# Designing a minibinder against an Actinomycetes FHA domain-containing protein

A tryptophan in a loop was the most distinctive residue of this site on the target, an FHA domain-containing protein from Actinomycetes. Nothing here was measured experimentally: both the structures and the effects on binding were predicted by computation.

Target sequence: MGILDRIERGLDRGVTSVFSPGRGQLKPLDLAQGLKRECDDQIQVLDRTRTLAPNVYTIYLHSQDHERFASWQDTLLDELQRVLMEHAEKQRYMFVGGVHVDLAADDEVRAGRFETESRTERGSVAPATGAARTESGGSPIVEIDGQQYLLTGPVTVIGRGGDADIILEDTGVSRHHLELRTDASVGNEPAGGLVATDLGSTNGTFVDGERITTPVALQDRSLIKIGRTRLTVLLPAAGPVTW

Starting binder, 76 residues: QKLTLKELIKTWDYLYKQLMQAAKELPEALKNGADDEEIEEIIEEMEMLIILMIKILDKMKENDEFYRYFRRRRRR

Folding the sequences together gives this model.
Amino acid sequence: MGILDRIERGLDRGVTSVFSPGRGQLKPLDLAQGLKRECDDQIQVLDRTRTLAPNVYTIYLHSQDHERFASWQDTLLDELQRVLMEHAEKQRYMFVGGVHVDLAADDEVRAGRFETESRTERGSVAPATGAARTESGGSPIVEIDGQQYLLTGPVTVIGRGGDADIILEDTGVSRHHLELRTDASVGNEPAGGLVATDLGSTNGTFVDGERITTPVALQDRSLIKIGRTRLTVLLPAAGPVTW
Amino acid sequence: QKLTLKELIKTWDYLYKQLMQAAKELPEALKNGADDEEIEEIIEEMEMLIILMIKILDKMKENDEFYRYFRRRRRR
């Protein structure tokens, strides 16, 4: 008798006999393990250094099982997302968009079981895993408050507004404060860098201590300050890394 | 979607009961010679339950009524 079976008996005390052997109930660990299996099953190997994982997941549960999670679903989903990102870090998988997990009721799914679907949905940013930090020419990374964001699209808007690509909770930051572009250059600079543009912010954008008034090409480890927030830019090395 | 303090306490109690059940099963599994994979699964369930309980507690601390509820109990 596993731990899930004991959980189900405890939950059924108001409806069924306390001492009756019961069938196992789905538990949070079952869902976490299912997500990791779906993730592993749906990877896409791009080359020697890049393995992509899906970033959007839906777990389908019978309504009976879904009901046990529904009242605290947001807390559960937040933890499932964390577990999935931790798994991708260990496996050296990369994402190309924000990681999302959802639960859905579907009575075609048998009680005590679940089904998982996934897809890859490209976004402007993704959580940076350890694989994204390789020298193999990955996308630029922005580090803010210990969190690393992989820039997976050509344009990334940073600000306090809910429609920004990276949302900051800093009242000194404008709703659309800073734009980072991978598809632009400054002057006669070669293409392929990262360009910062202040979007008319109230408090300004500072790159390595200097307020910018025109687009500026960033360098590896450039320090950007907006409001009270500091961002560090990590640019990939040119060309593939071979050993 | 925000939960009331009562709902958060109820959820925490649910997770706590699940954790205590898993904690009772661990010594029984060890006594019965369960293999490493079975033991690890019980430990992983306990770890996930603890993390979820901590997250629920954090949400309680953010609730406007949390400190009034526990301050009143301390005075008794």
């Amino acid at each position: 008798m596993g731990i899930l079976d004991r959980i189900e008996r405890g939950l059924d005390r108001g409806v069924t006999s306390v001492f009756s052997p019961g069938r196992g109930q789905l538990k949070p660990l079952d869902l976490a393990q299912g997500l990791k299996r779906e993730c592993d099953d749906q990877i896409q190997v791009l080359d020697r250094t890049r393995t992509l994982a899906p970033n959007v997941y839906t777990i389908y549960l019978h309504s009976q099982d879904h009901e046990r999670f529904a009242s605290w679903q947001d807390t559960l989903l937040d933890e499932l997302q964390r577990v999935l990102m931790e798994h991708a870090e260990k496996q050296r998988y990369m994402f190309v968009g924000g990681v999302h997990v959802d639960l859905a009721a579907d009575d075609e799914v048998r009680a005590g079981r679940f089904e998982t679907e996934s897809r890859t949905e490209r976004g402007s940013v993704a959580p940076a895993t350890g694989a994204a930090r390789t020298e193999s020419g990955g996308s630029p990374i922005v580090e803010i408050d210990g969190q690393q964001y992989l820039l997976t699209g050509p344009v990334t808007v940073i600000g306090r507004g809910g429609d920004a690509d990276i949302i900051l909770e800093d009242t000194g930051v404008s709703r659309h404060h800073l734009e980072l572009r991978t598809d632009a250059s400054v002057g006669n600079e070669p293409a392929g860098g990262l360009v910062a543009t202040d979007l008319g912010s109230t408090n300004g954008t500072f790159v390595d201590g200097e307020r910018i008034t025109t687009p500026v090409a960033l360098q590896d480890r450039s320090l950007i300050k907006i409001g009270r927030t500091r961002l560090t830019v990590l640019l990939p090395a040119a060309g593939p890394v071979t050993w | 979607q925000k939960l009331t303090l009562k709902e958060l306490i109820k959820t925490w109690d649910y997770l706590y009961k699940q954790l205590m059940q898993a904690a009772k099963e661990l010594p029984e599994a060890l006594k019965n010679g369960a293999d490493d994979e079975e033991i690890e699964e019980i430990i992983e369930e306990m770890e996930m339950l603890i993390i979820l309980m901590i997250k629920i507690l954090d949400k309680m601390k953010e609730n406007d009524e949390f400190y009034r509820y526990f301050r009143r109990r301390r005075r008794r």

In the starting model, Thr11, Tyr14 and Leu15 of the binder's first helix gathered around target Trp72. The second helix ran from target Lys27, Pro28 and Leu29 to a helix bearing target Thr75, Asp78 and Glu79. Each variant was made from the best design so far and compared with it. All substitutions were in the binder.

## The two helices facing the target

Ala22Lys made computed binding go down. This first-helix alanine had no stable contact with the target, and the lysine only grazed target Leu29. The binder shifted, gaining contacts through its Leu3 and Tyr14 while losing some through its Glu44, Glu45 and Lys55. A long, charged side chain here may have unsettled the second helix's fit.

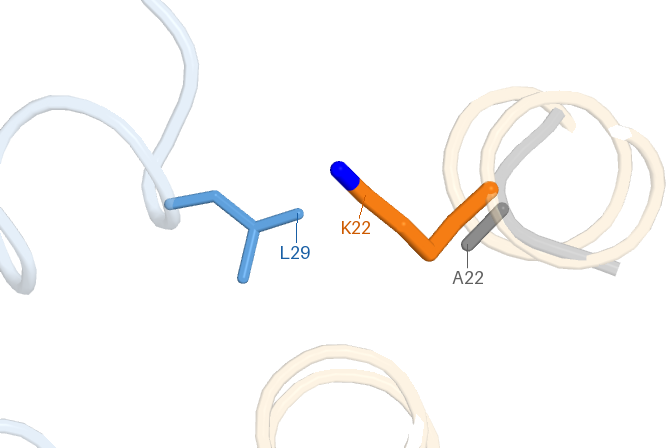
Ala22Lys near target Leu29, with the old side chain in gray, the new one in orange and the target in blue. Here and below, any dashes link polar atoms that lie close in one sampled model; the text follows the consensus of the predictions, so the two can differ.

Gln18Tyr/Glu44Asn/Lys55Phe was a far poorer predicted binder, with no reliable placement on the target. Binder Gln18 had made no lasting contact and Glu44 had rested against target Leu29, while binder Lys55 had formed salt bridges with target Asp78 and Glu79. Phenylalanine cannot pair with those acids, a plausible cause, although that substitution was not tested alone.

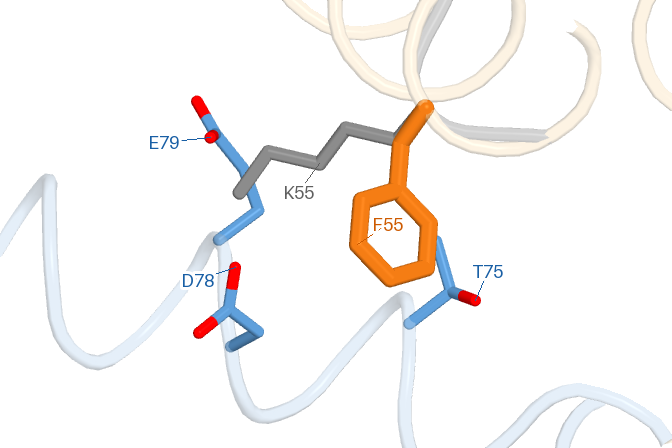
Lys55Phe with target Thr75, Asp78 and Glu79.

With Glu25Asn/Ile56Leu, predicted binding was about the same, and the starting design stayed. Binder position 25 held no steady contact with either side chain. Binder Ile56 had packed against target Thr75, which the leucine merely brushed. The binder also moved, and new contacts, including a hydrogen bond from its Tyr14 to the backbone of target Leu26, may have offset the looser packing.

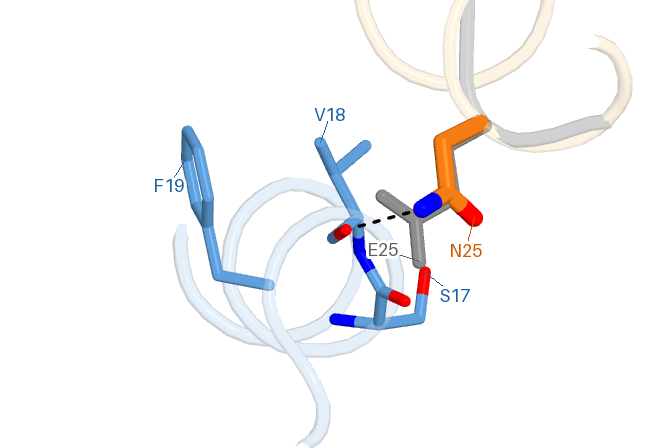
Glu25Asn with target Ser17, Val18 and Phe19.

Predicted binding was weaker for Tyr14Leu/Glu25Val/Glu44Ile. In a shifted pose, binder Leu14 lacked the tyrosine's contact with target Trp72. Binder Val25 stayed clear of the target, and Ile44 lay against target Leu29 as the glutamate had. Aromatic rings offer tryptophan a broad packing surface, so losing the ring was a likely, though unproven, reason.

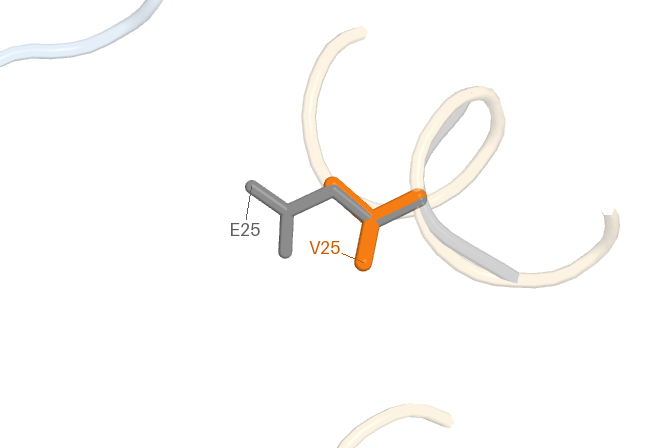
Glu25Val, with no target residue close enough to be drawn.

Gln18Asp/Gln21His/Glu45Arg sent computed binding sharply down and left the bound arrangement uncertain. Neither first-helix glutamine had engaged the target consistently, but binder Glu45 had lain against target Lys27 and Leu29. An arginine there may have been repelled by the lysine, though the three changes could not be separated.

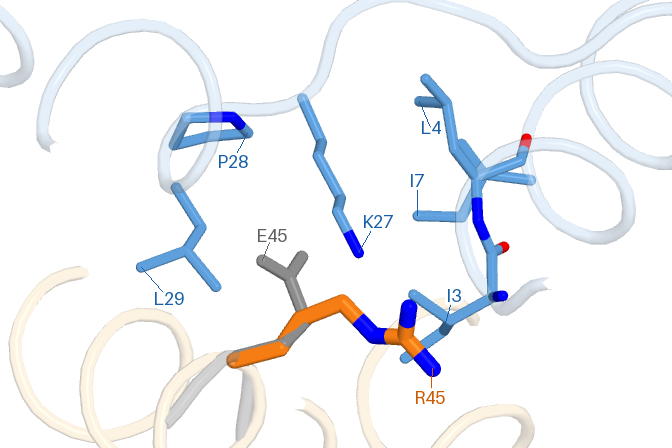
Glu45Arg with nearby target residues, including Lys27, Pro28 and Leu29.

Leu15Lys/Met48Val gave much weaker predicted binding, and no dependable model of the complex. Binder Leu15 had touched target Trp72, and binder Met48 had reached target Pro28, Leu29 and Ala32. Lysine brought charge to one nonpolar contact, while valine, short and less suited to helices, may have left the other unfilled.

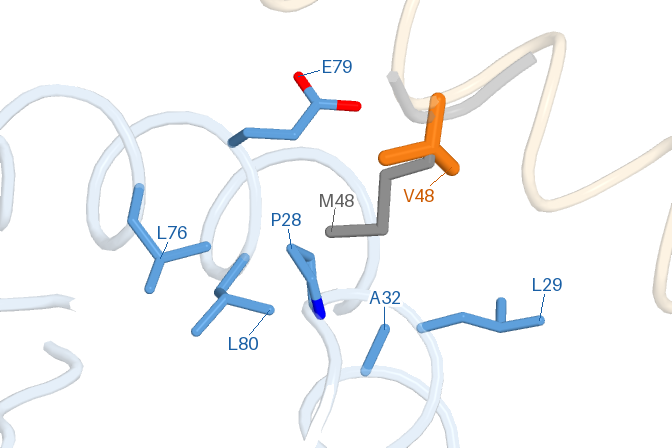
Met48Val with target Pro28, Leu29, Ala32, Leu76, Glu79 and Leu80.

The Lys6Glu/Ala23Gly/Glu45Leu variant was a much poorer predicted binder and could not be placed with confidence. Of the three original residues, only binder Glu45 had made steady contacts, with target Lys27 and Leu29. Glycine may also have loosened the first helix, or the charge reversal may have mattered. The contacts did not single out a cause.

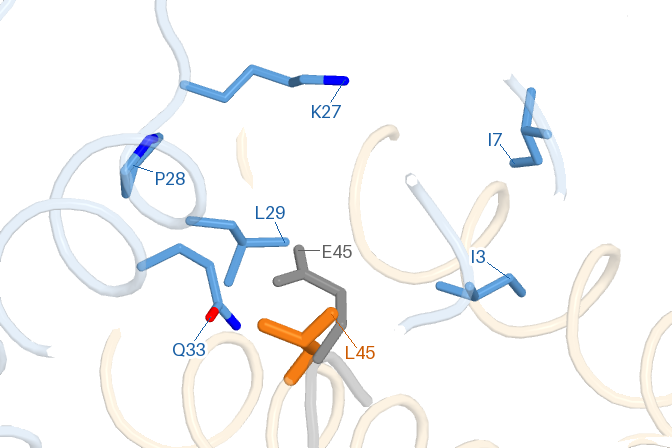
Glu45Leu with nearby target residues, including Lys27, Pro28, Leu29 and Gln33.

Computed binding went down with Glu25Asp/Ile56Ala, and the binder's position became uncertain. Binder Glu25 had no regular partner, whereas binder Ile56 had met target Thr75. Since leucine had been tolerated at position 56, alanine may have been too small, although aspartate could also have weakened the first helix. The starting design remained the best design so far.

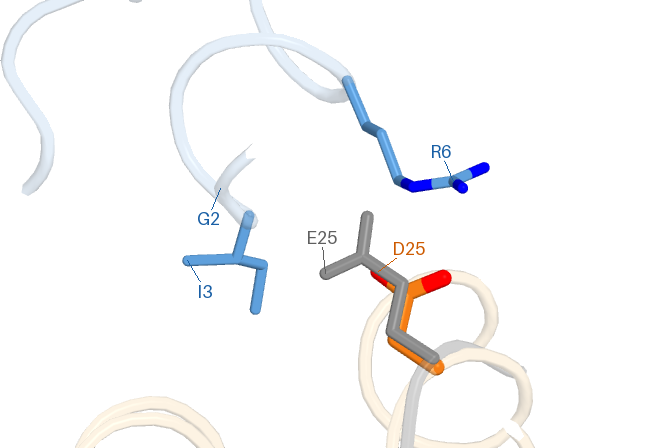
Glu25Asp with target Gly2, Ile3 and Arg6.

## Around target Pro28 and Leu29

Leu49Tyr made computed binding go up and was carried forward. The leucine, on the binder's second helix, had made no stable target contact, but the tyrosine lay against target Pro28. Aromatic rings pack well on proline rings, and this pairing probably explained the gain from the single substitution.

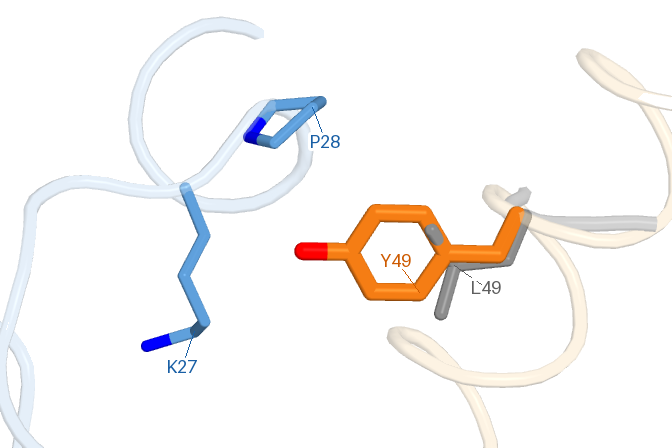
Leu49Tyr with target Lys27 and Pro28.

Glu41Tyr/Met48Leu/Glu65Gly was a better predicted binder and became the best design so far. Binder Glu41 had only skimmed target Leu29 and Gln33. The tyrosine packed against both, reached target Arg23 and hydrogen-bonded to target Asp30. Binder Leu48 kept the contacts with target Pro28 and Leu29 and exchanged target Ala32 for Glu79, while position 65, on the third helix, stayed out of the interface.

Elsewhere, binder Glu44 gained a hydrogen bond to target Gln33 and binder Glu45 a salt bridge to target Lys27, while binder Leu52 lost touch with target Pro28. The tyrosine's combination of ring and hydroxyl seemed well suited to this mixed surface, but the gain belonged to the three substitutions together.

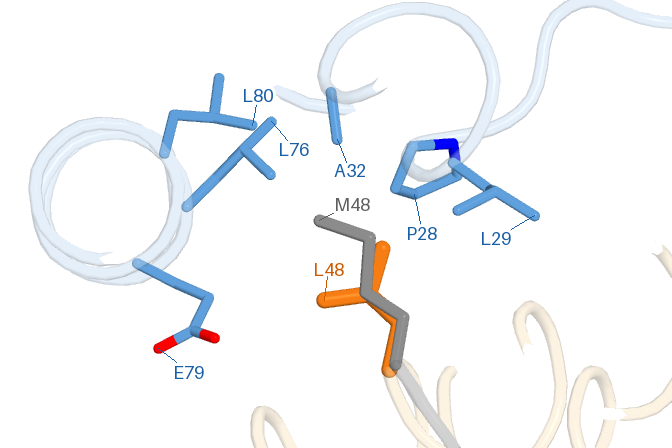
Met48Leu with target Pro28, Leu29, Ala32, Leu76, Glu79 and Leu80.

For Leu3Tyr/Tyr49Arg, predicted binding was far weaker, and no trustworthy pose emerged. Leu3, in the binder's opening loop, had touched target Ser71, and binder Tyr49 had covered target Pro28. Arginine removed that ring and put a positive charge near target Lys27, which may have hurt, as may the added bulk at position 3.

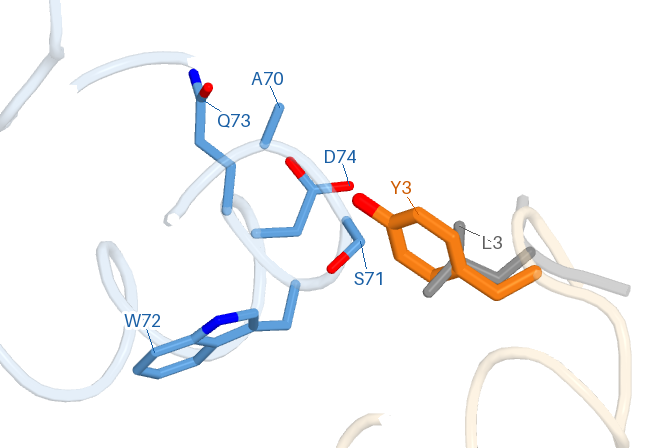
Leu3Tyr with target Ala70, Ser71, Trp72, Gln73 and Asp74.

## Target Arg23, Lys27 and the interface margins

Glu37Gln/Glu38Asn left computed binding essentially unchanged and was not kept. Both second-helix glutamates had made glancing contact with target Arg23, and their neutral replacements held no steady contact. Such marginal encounters apparently contributed little, despite the opposite charges.

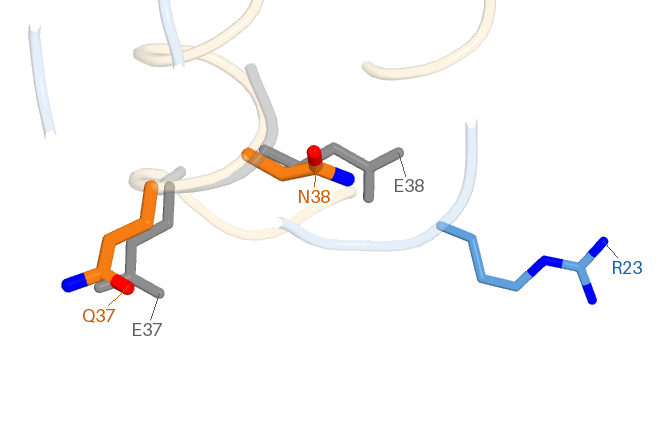
Glu37Gln/Glu38Asn with target Arg23.

Predicted binding was stronger with Leu8Ser/Glu45Leu, and both substitutions were carried forward. Binder position 8 had no lasting target contact before or after. Binder Leu45 gave up the salt bridge to target Lys27 but still packed against that residue and added target Leu29. Binder Tyr41 and Glu44 lost their contacts with target Gln33.

Nonpolar packing along the lysine's carbon chain and against the leucine may have outweighed these losses. Glu45Leu had also appeared in a much poorer predicted binder, so its companion substitutions or the changed surroundings presumably made the difference.

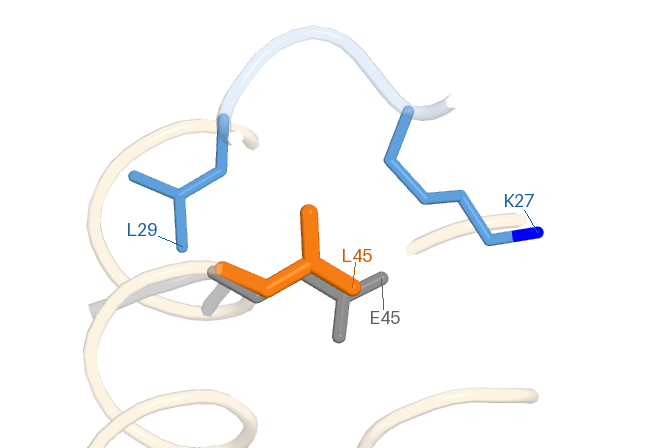
Glu45Leu with target Lys27 and Leu29.

Lys2Arg/Arg68Glu was neither a better nor a poorer predicted binder, and was set aside. These binder positions, in the opening loop and third helix, made no steady target contact in either form, which may be why even a charge reversal was tolerated.

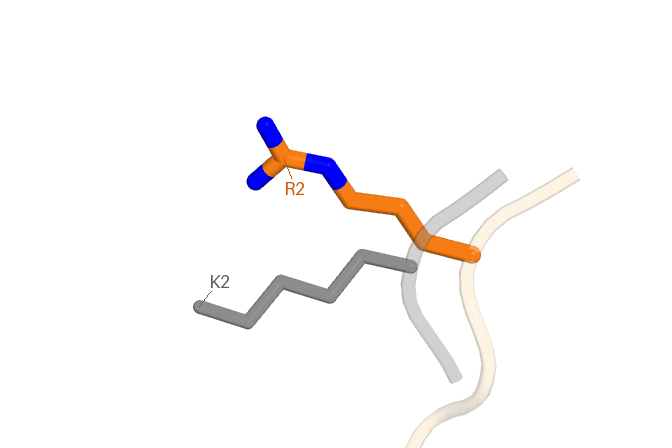
Lys2Arg, with no target residue close enough to be drawn.

Tyr41Gln made computed binding go down steeply, leaving no convincing bound pose. The binder's tyrosine had packed against target Arg23, Leu29 and Asp30 and hydrogen-bonded to that aspartate. Glutamine can also donate a hydrogen bond, so this single substitution suggested that the ring's surface and reach mattered.

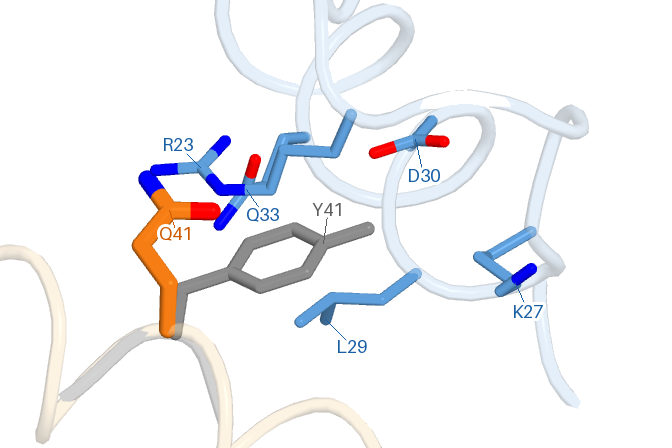
Tyr41Gln with target Arg23, Lys27, Leu29, Asp30 and Gln33.

## The whole interface

The best design overall carried Leu8Ser/Glu41Tyr/Glu45Leu/Met48Leu/Leu49Tyr/Glu65Gly. It was a far better predicted binder than the starting design, and its interface was modelled with confidence.

Final sequence: QKLTLKESIKTWDYLYKQLMQAAKELPEALKNGADDEEIEYIIELMELYIILMIKILDKMKENDGFYRYFRRRRRR

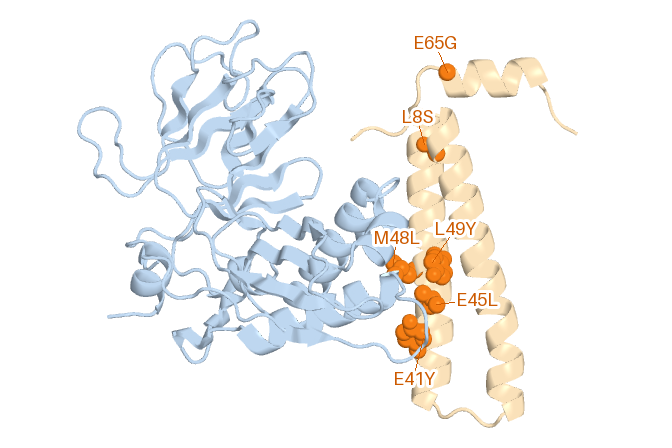
The final complex, with the target in pale blue, the binder in pale orange and the side chains that differ from the start as orange spheres.

The predictions favored aromatic and nonpolar side chains on the binder's second helix around target Pro28 and Leu29. The clearest support was for binder Tyr49 against the proline and binder Tyr41 across target Arg23, Leu29 and Asp30. Leucines at binder positions 45 and 48 fitted the same patch, though each arrived with other substitutions.

The favored design also kept binder Thr11, Tyr14, Leu15 and Leu52 around target Trp72, binder Ile51 and Ile56 against target Glu79 and Thr75 respectively, and a positive binder Lys55 paired with target Asp78 and Glu79.

The predictions argued directly against lysine at binder position 22 and glutamine at 41. Less certainly, because the changes came in groups, they argued against removing the rings at 14 and 49, placing positive charge at 15, 45 or 49, using small side chains at 48 or 56, and losing the charge at 55.